Side-chain replacements in a minibinder against a DUF4325 protein

A proline, its ring offering a small nonpolar surface among polar and charged neighbours, marks the site considered here on a DUF4325 domain-containing protein from Burkholderiales. The binder is a helical miniprotein of 77 residues. Nothing here is measured: every structure and every outcome is a computed prediction.

Target sequence: MTSLFRVAVPERFKLATRPNGVEARNFVLQTLKDYDSIELDFMGAHLSPSFADECVGILCQILGWEAFKTRIRLANVSDDSKSLIRHVVGRRRAQLDATPASH

Starting binder: NPKYILEKFGLEYMQYKIDKVKKKKKLSPEAEEQIKKYEELKKLFFGGKFDEANKLFNEIYVPFVKVANKEEKELNQ

Predicted starting complex, target first:
């Protein structure tokens, strides 16, 4: 049985600025210590570019793509924010692929 | 706090969207208006007028990305 935590992101965090994105990301990472996956419900709210990069883009970079795909669910993302999220995740994934540090 | 809403990354993303839609031969009047607002935003930000830039960003960002996404969608048809 896979445990899932659901959070209404706009109810807990402002969706603008990098510092708020860091706080949201830290909440996600703490939650994943106790749950197999987390669902980020954006409730149709708009994300600023810096928040999206910090909360979602860097989250993908920290977890790695496979864990991000498996453990992170995004819900009720507005169409404009879907484009932004795709961009920041794609950008951070490209950075991971470009620097696969092996010895 | 609100001072960090618009950062260089935000302008880079807006420019990225503009670059995609400028591949069209003809932009809608709405898209051209949004590009003008973006150019004003850039002028304020790089001119060091950060409070004015942040205020303008909060007013135009959502309409801007909606228009840009609409233009991009029509380009891909």
């Amino acid at each position: 049985m896979t445990s899932l935590f659901r959070v209404a992101v706009p109810e807990r965090f402002k969706l603008a600025t990098r510092p708020n994105g860091v706080e949201a990301r830290n909440f996600v990472l703490q939650t994943l210590k106790d749950y197999d996956s987390i669902e980020l419900d954006f409730m149709g709210a708009h994300l600023s570019p810096s928040f999206a990069d910090e909360c979602v883009g860097i989250l993908c970079q920290i977890l790695g793509w496979e864990a991000f795909k498996t453990r992170i669910r995004l819900a009720n993302v507005s169409d404009d924010s879907k484009s932004l999220i795709r961009h920041v995740v794609g950008r951070r994934r490209a950075q991971l692929d470009a620097t696969p540090a092996s010895h | 706090n609100p001072k960090y809403i618009l950062e260089k990354f935000g302008l880079e993303y807006m420019q990225y969207k503009i670059d995609k839609v400028k591949k069209k031969k003809k932009l809608s009047p709405e898209a051209e208006e949004q590009i003008k607002k973006y150019e004003e935003l850039k002028k304020l930000f790089f001119g060091g007028k950060f409070d004015e830039a942040n205020k303008l960003f909060n007013e135009i960002y959502v309409p801007f990305v909606k228009v840009a996404n609409k233009e991009e969608k029509e380009l891909n048809q």

At the start, binder Phe9, Tyr13, Phe57 and Tyr61 gather around that proline, target Pro49. The binder's opening loop meets target Thr17, Arg18 and Ser50, its first helix reaches target His87, and its third helix touches target His46 and Asp80. Each mutant is made from, and compared with, the best design so far, called the baseline. All replacements are in the binder.

1. Problem: What follows from changing glutamate 7 to aspartate and valine 62 to isoleucine? Solution: Predicted binding is greatly improved, and this mutant becomes the baseline. The shorter loop acid keeps its salt bridge to target Arg18 and hydrogen bond to Ser50, while Ile62 still rests on target His46. Binder Ile5 gains target Ala16, and binder Lys66 pairs with target Asp80. The fit may be closer overall, but neither replacement can be credited alone.

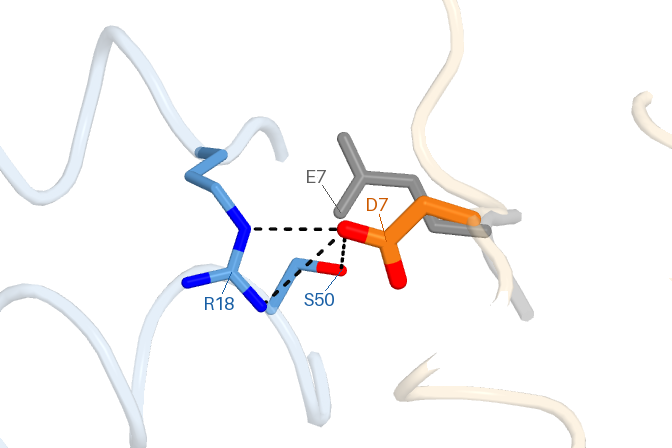
Glutamate 7 to aspartate beside target Arg18 and Ser50, with the old side chain gray, the new one orange and target residues blue. Dashes in these pictures mark polar contacts in a single prediction; the text follows the consensus of the predictions, so the two can differ.

2. Problem: How does the binder respond to tyrosine 16 to threonine and asparagine 69 to arginine? Solution: Computed binding goes down sharply. In the baseline, Tyr16 lies against target His87 and Asn69 hydrogen-bonds to target Asp80. The mutant cannot be placed reliably, so loss of those contacts is only a possible cause.

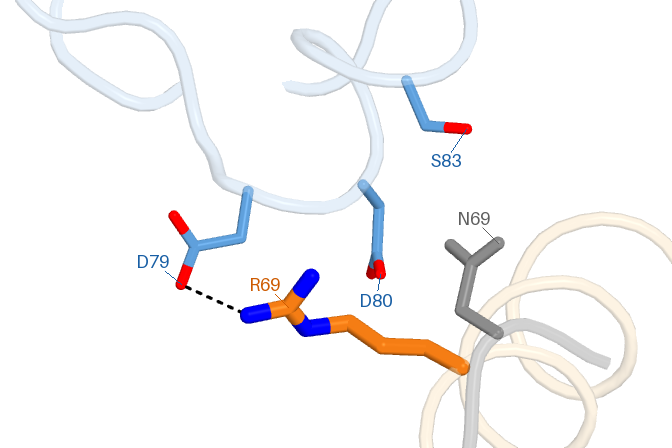
Asparagine 69 to arginine, with target Asp79, Asp80 and Ser83.

3. Problem: What about aspartate 7 to tyrosine, phenylalanine 57 to valine, lysine 66 to tyrosine and asparagine 69 to arginine? Solution: The predicted effect is strongly negative, with no dependable bound arrangement. The charged partners of target Arg18 and Asp80 disappear together with a ring on target Pro49, so the cause cannot be isolated.

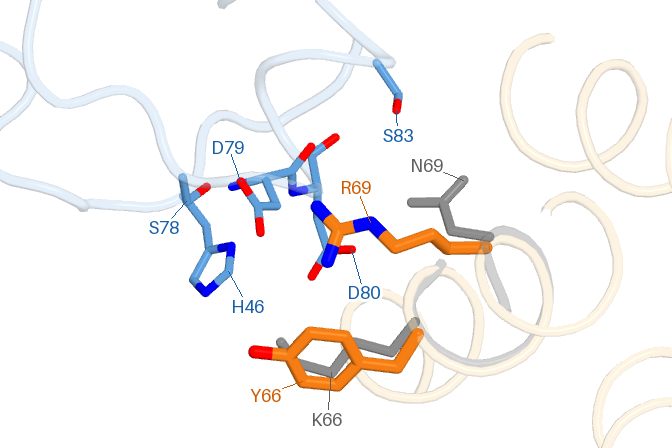
Asparagine 69 to arginine and lysine 66 to tyrosine, laid onto the baseline pose near target His46, Asp80 and Ser83.

4. Problem: What comes of phenylalanine 9 to threonine, glycine 10 to leucine, tyrosine 13 to isoleucine and lysine 66 to aspartate? Solution: The modelled interaction gets much weaker, and the binder sits differently. Phe9 covers target Pro49, Asp53 and Val88, and Tyr13 covers target Pro49, Leu84 and His87, but their successors hold no lasting contact. Leu10 now meets target His87, and position 66 trades target Asp80 for a hydrogen bond to His46. Losing both rings plausibly dismantles the nonpolar centre.

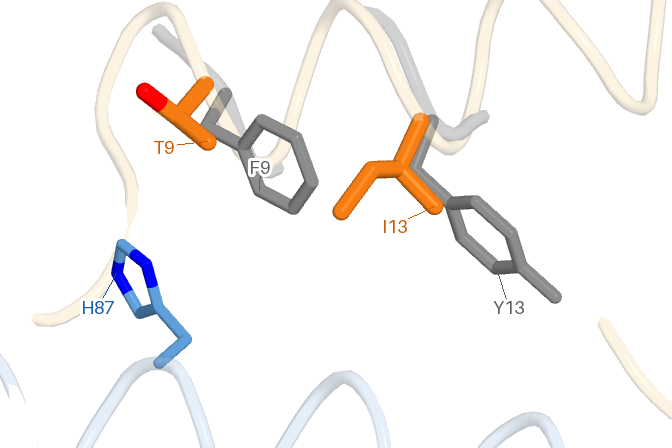
Phenylalanine 9 to threonine and tyrosine 13 to isoleucine near target His87, with the old binder laid onto the new pose.

5. Problem: What happens with glycine 10 to alanine, glutamine 34 to methionine, isoleucine 62 to valine and asparagine 76 to serine? Solution: Predicted binding is greatly reduced. Ala10 settles on target Pro49, Val62 keeps target His46, and positions 34 and 76 stay off the interface. Despite some gains elsewhere, binder Ile5, Asp7 and Phe57 lose target Ala16, Arg18 and Pro49, respectively. These mixed shifts do not single out a cause.

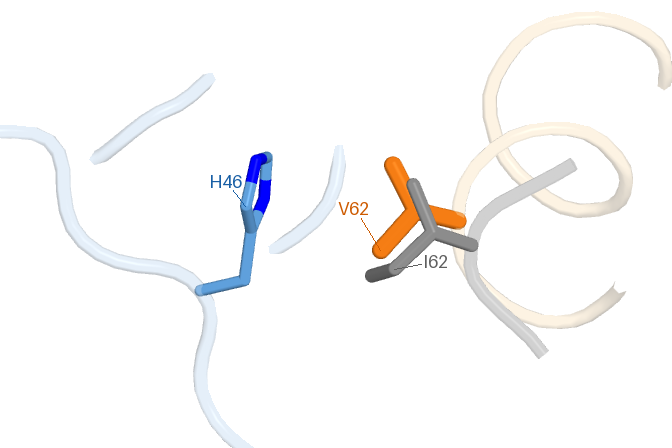
Isoleucine 62 to valine beside target His46.

6. Problem: How do proline 2 to glutamate, alanine 31 to serine, tyrosine 38 to phenylalanine and valine 65 to isoleucine fare? Solution: Computed binding goes down steeply. Position 2 leaves target Pro19, and binder Phe57 leaves target Pro49. Ile65 touches target Asp80 as valine does, and positions 31 and 38 remain outside the interface. The contacts do not readily explain so large a fall.

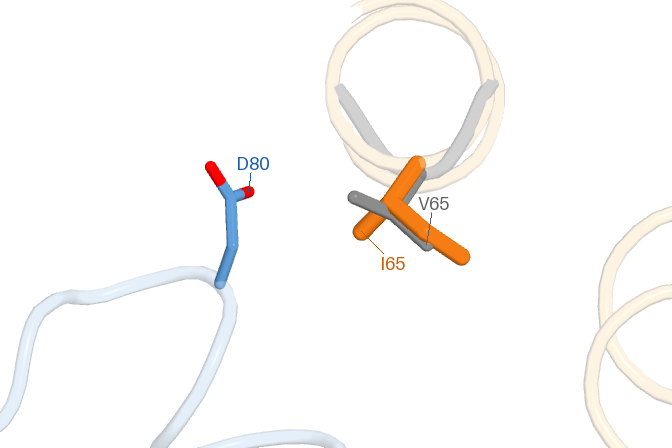
Valine 65 to isoleucine beside target Asp80.

7. Problem: What is the effect of proline 2 to aspartate and isoleucine 5 to glutamate? Solution: The modelled interaction gets far weaker. Position 2 loses target Pro19, and Glu5 lies on target Thr17 rather than Ala16. Two added charges may suit this rather nonpolar stretch poorly.

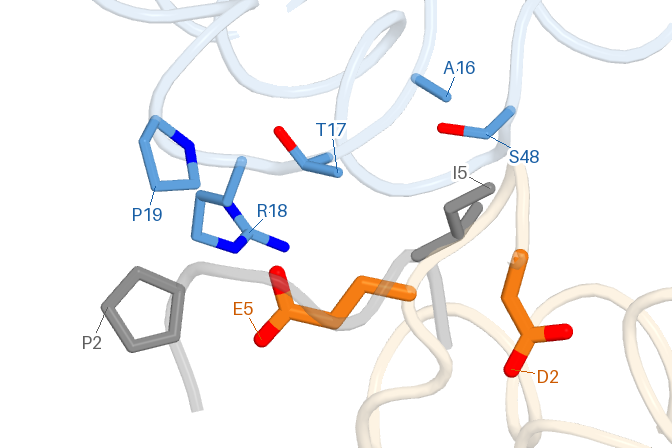
Isoleucine 5 to glutamate and proline 2 to aspartate, with target Ala16, Thr17 and Pro19.

8. Problem: What results from tyrosine 13 to phenylalanine, tyrosine 16 to valine, phenylalanine 57 to valine and tyrosine 61 to tryptophan? Solution: Predicted binding is severely reduced, and the binder's placement becomes uncertain. All four original rings touch target Pro49 or His87. Their successors are hydrophobic too, which suggests that shape or hydroxyl groups also matter.

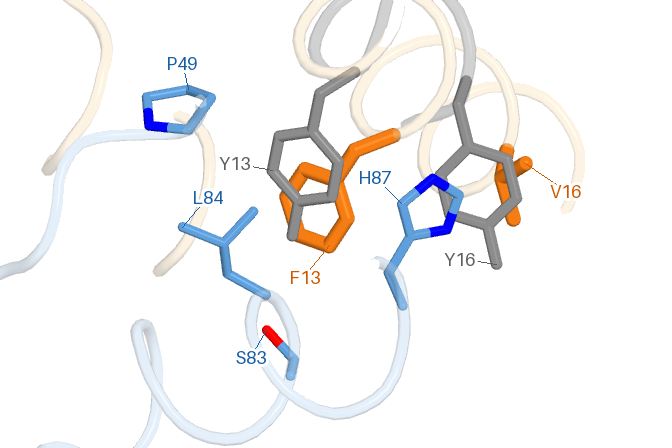
Tyrosine 13 to phenylalanine and tyrosine 16 to valine, with target Pro49, Leu84 and His87.

9. Problem: What about proline 2 to leucine with tyrosine 61 to tryptophan? Solution: The predicted effect is large and negative. Trp61 keeps target Pro49 and adds a hydrogen bond to the target's Leu47 backbone. However, Leu2 loses target Pro19, binder Phe57 loses target Pro49, and the opening loop's contacts shift. The bulkier ring may displace its neighbours.

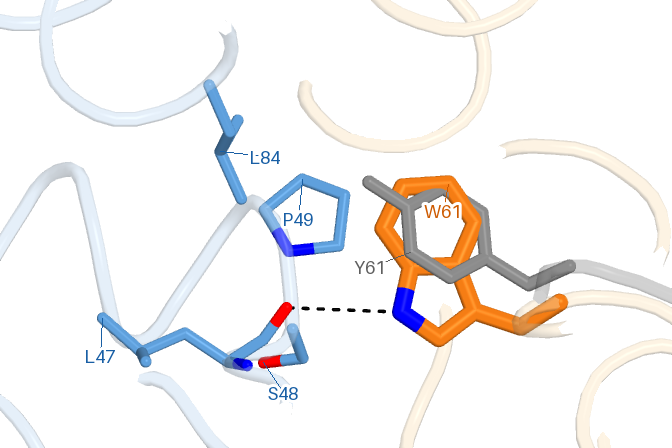
Tryptophan in place of tyrosine 61, with target Leu47, Ser48, Pro49 and Leu84.

10. Problem: What do isoleucine 5 to threonine and tyrosine 61 to isoleucine do? Solution: Computed binding goes far down, and no trustworthy complex emerges. In the baseline, Ile5 touches target Ala16 and Tyr61 touches target Pro49. A branched chain may be a poor substitute for a flat ring against proline.

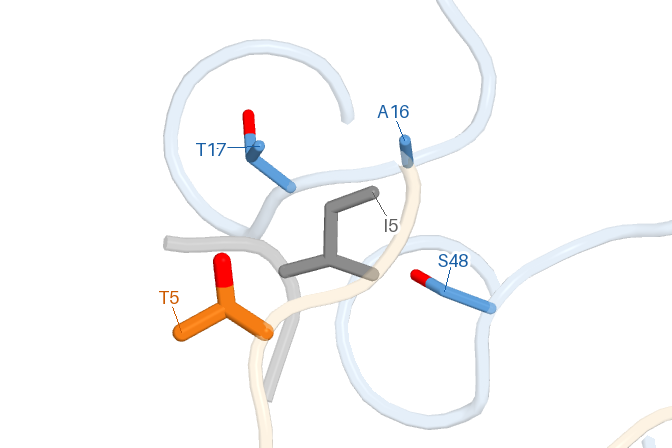
Isoleucine 5 to threonine, with target Ala16, Thr17 and Ser48.

11. Problem: What follows from asparagine 1 to serine, tyrosine 4 to phenylalanine, isoleucine 5 to glutamine and glycine 10 to serine? Solution: Predicted binding is improved, and all four replacements enter the baseline. Whereas Tyr4 only grazes target Thr17, Phe4 nestles among target Ala16, His46, Leu47 and Ser48. Gln5 makes a backbone-to-backbone hydrogen bond with target Ala16 and touches Thr17, Ser10 rests on target Pro49, and Ser1 stays free. A better-seated loop seems to outweigh the loss of binder Phe57's contact and Lys66's salt bridge.

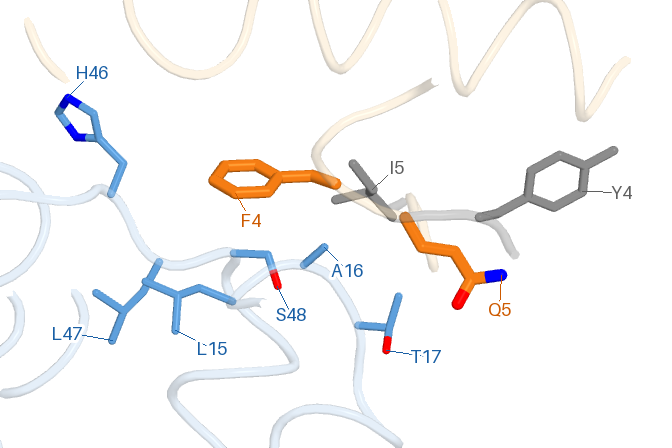
Tyrosine 4 to phenylalanine and isoleucine 5 to glutamine near target Ala16, Thr17 and His46, with the old binder laid onto the new pose.

12. Problem: How does this baseline respond to aspartate 7 to serine and tyrosine 61 to tryptophan? Solution: The modelled interaction gets much weaker. Ser7 preserves the hydrogen bond to target Ser50, and Trp61 again bonds to the target's Leu47 backbone, but binder Phe4 loses target Ala16. Tryptophan may be too large here, although it is never tested alone.

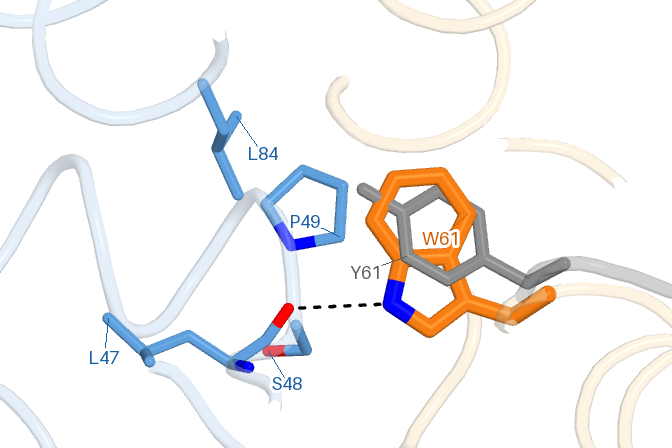
Tyrosine 61 to tryptophan, with target Leu47, Ser48, Pro49 and Leu84.

13. Problem: What comes of proline 2 to asparagine, glutamine 5 to threonine, lysine 22 to arginine and phenylalanine 46 to tyrosine? Solution: Predicted binding is essentially unchanged, and the baseline stays. Thr5 gives up target Thr17 but keeps the backbone bond to target Ala16, which evidently does not require glutamine. The other three positions have no lasting target contact before or after.

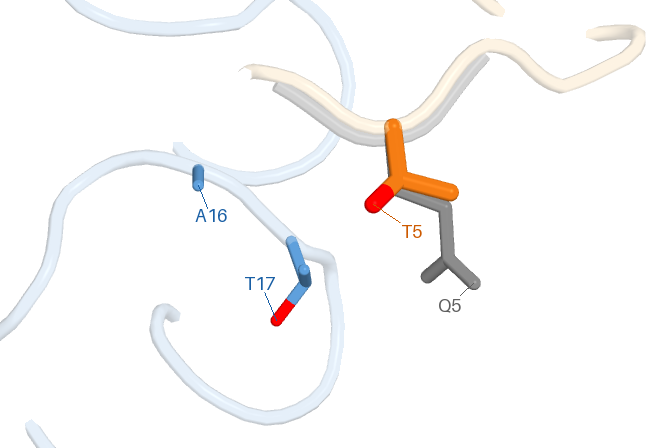
Glutamine 5 to threonine beside target Ala16 and Thr17.

14. Problem: What happens with phenylalanine 9 to isoleucine and serine 10 to aspartate? Solution: Computed binding goes down heavily. Ile9 touches target Ser50 and Asp53 but misses Pro49, Val88 and Arg91. Asp10 adds hydrogen bonds to target Ser50, yet binder Phe4 loses target His46 and Leu47, and binder Gln5 loses its backbone bond. The new polar contacts apparently cannot repay these losses.

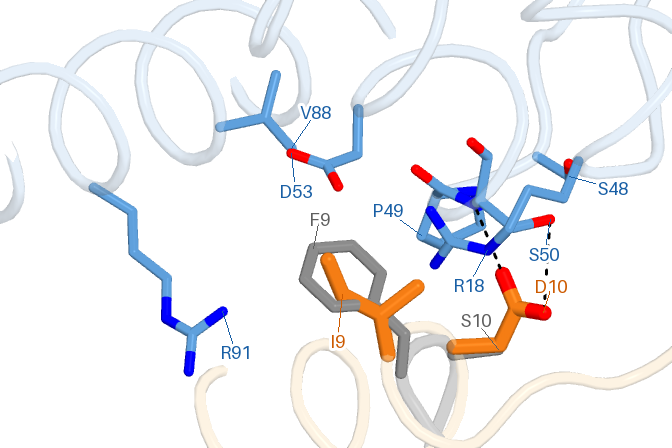
Phenylalanine 9 to isoleucine and serine 10 to aspartate, with target Pro49, Ser50, Asp53, Val88 and Arg91.

15. Problem: What is the effect of phenylalanine 4 to tyrosine and glutamate 12 to valine? Solution: The predicted effect is strongly negative. Tyr4 hydrogen-bonds to the target's His46 backbone but loses target Ala16 and Leu47, so its hydroxyl may keep the ring from seating. Val12 gives up a glancing contact with target Arg91 and may contribute.

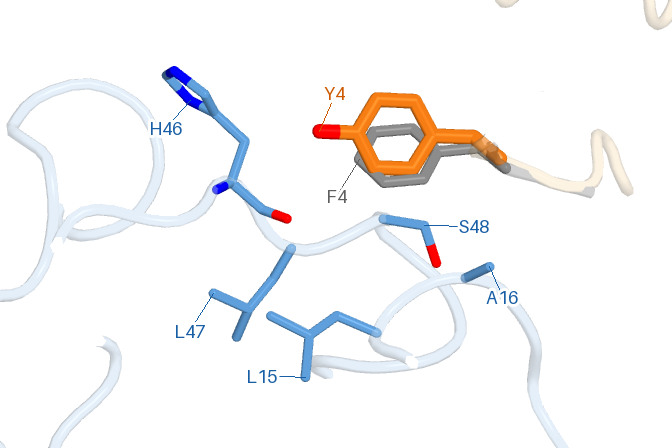
Phenylalanine 4 to tyrosine, with target Ala16, His46, Leu47 and Ser48.

16. Problem: How do serine 10 to tryptophan and tyrosine 13 to glutamine fare? Solution: Predicted binding is greatly reduced, with no reliable placement. Both original residues touch target Pro49, and Tyr13 also bonds to the target's Leu84 backbone. Crowding at position 10 and loss of the ring at 13 are both plausible causes.

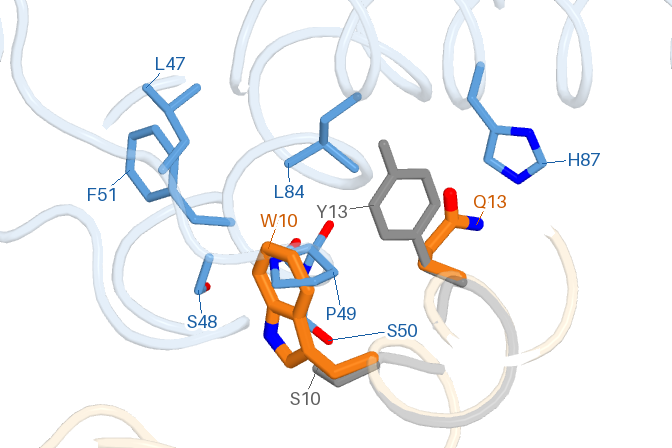
Tyrosine 13 to glutamine and serine 10 to tryptophan, laid onto the baseline pose near target Pro49, Leu84 and His87.

17. Problem: What results from phenylalanine 4 to asparagine and isoleucine 62 to valine? Solution: The modelled interaction gets far weaker. Asn4 retains only target Ala16, and binder Gln5 loses target Ala16 and Thr17, while Val62 still meets target His46. The phenyl ring probably anchors the loop, though valine may share responsibility.

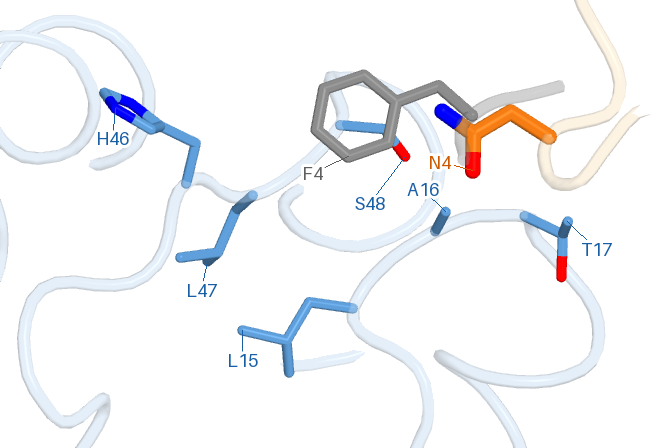
Phenylalanine 4 to asparagine, with target Ala16, Thr17, His46, Leu47 and Ser48.

The best design is mutant 11, which also carries the replacements of mutant 1. Its interface is modelled with confidence, and its predicted binding is greatly improved over the start.

Final binder: SPKFQLDKFSLEYMQYKIDKVKKKKKLSPEAEEQIKKYEELKKLFFGGKFDEANKLFNEIYIPFVKVANKEEKELNQ

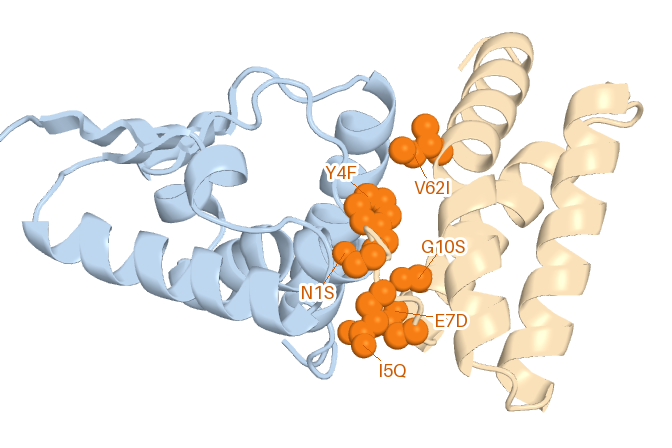
The whole final complex, with the target pale blue, the binder pale orange and side chains that differ from the start as orange spheres.

What does this target want from a binder? Since every mutant combines replacements, the preferences are inferred. The predictions favor aromatic rings around target Pro49, supplied by binder Phe9, Tyr13 and Tyr61, with a small residue such as Ser10 beside them and Tyr16 against target His87. In the binder's loop they favor Phe4 between target Ala16 and Leu47, a backbone hydrogen bond from position 5, where glutamine or threonine serves, and Asp7 facing target Ser50. Binder Ile62 and Val65 add branched side chains against target His46 and Asp80. The predictions disfavor combinations that strip the central rings, put tryptophan at position 10 or 61, or make position 4 more polar, even when a new hydrogen bond appears in exchange.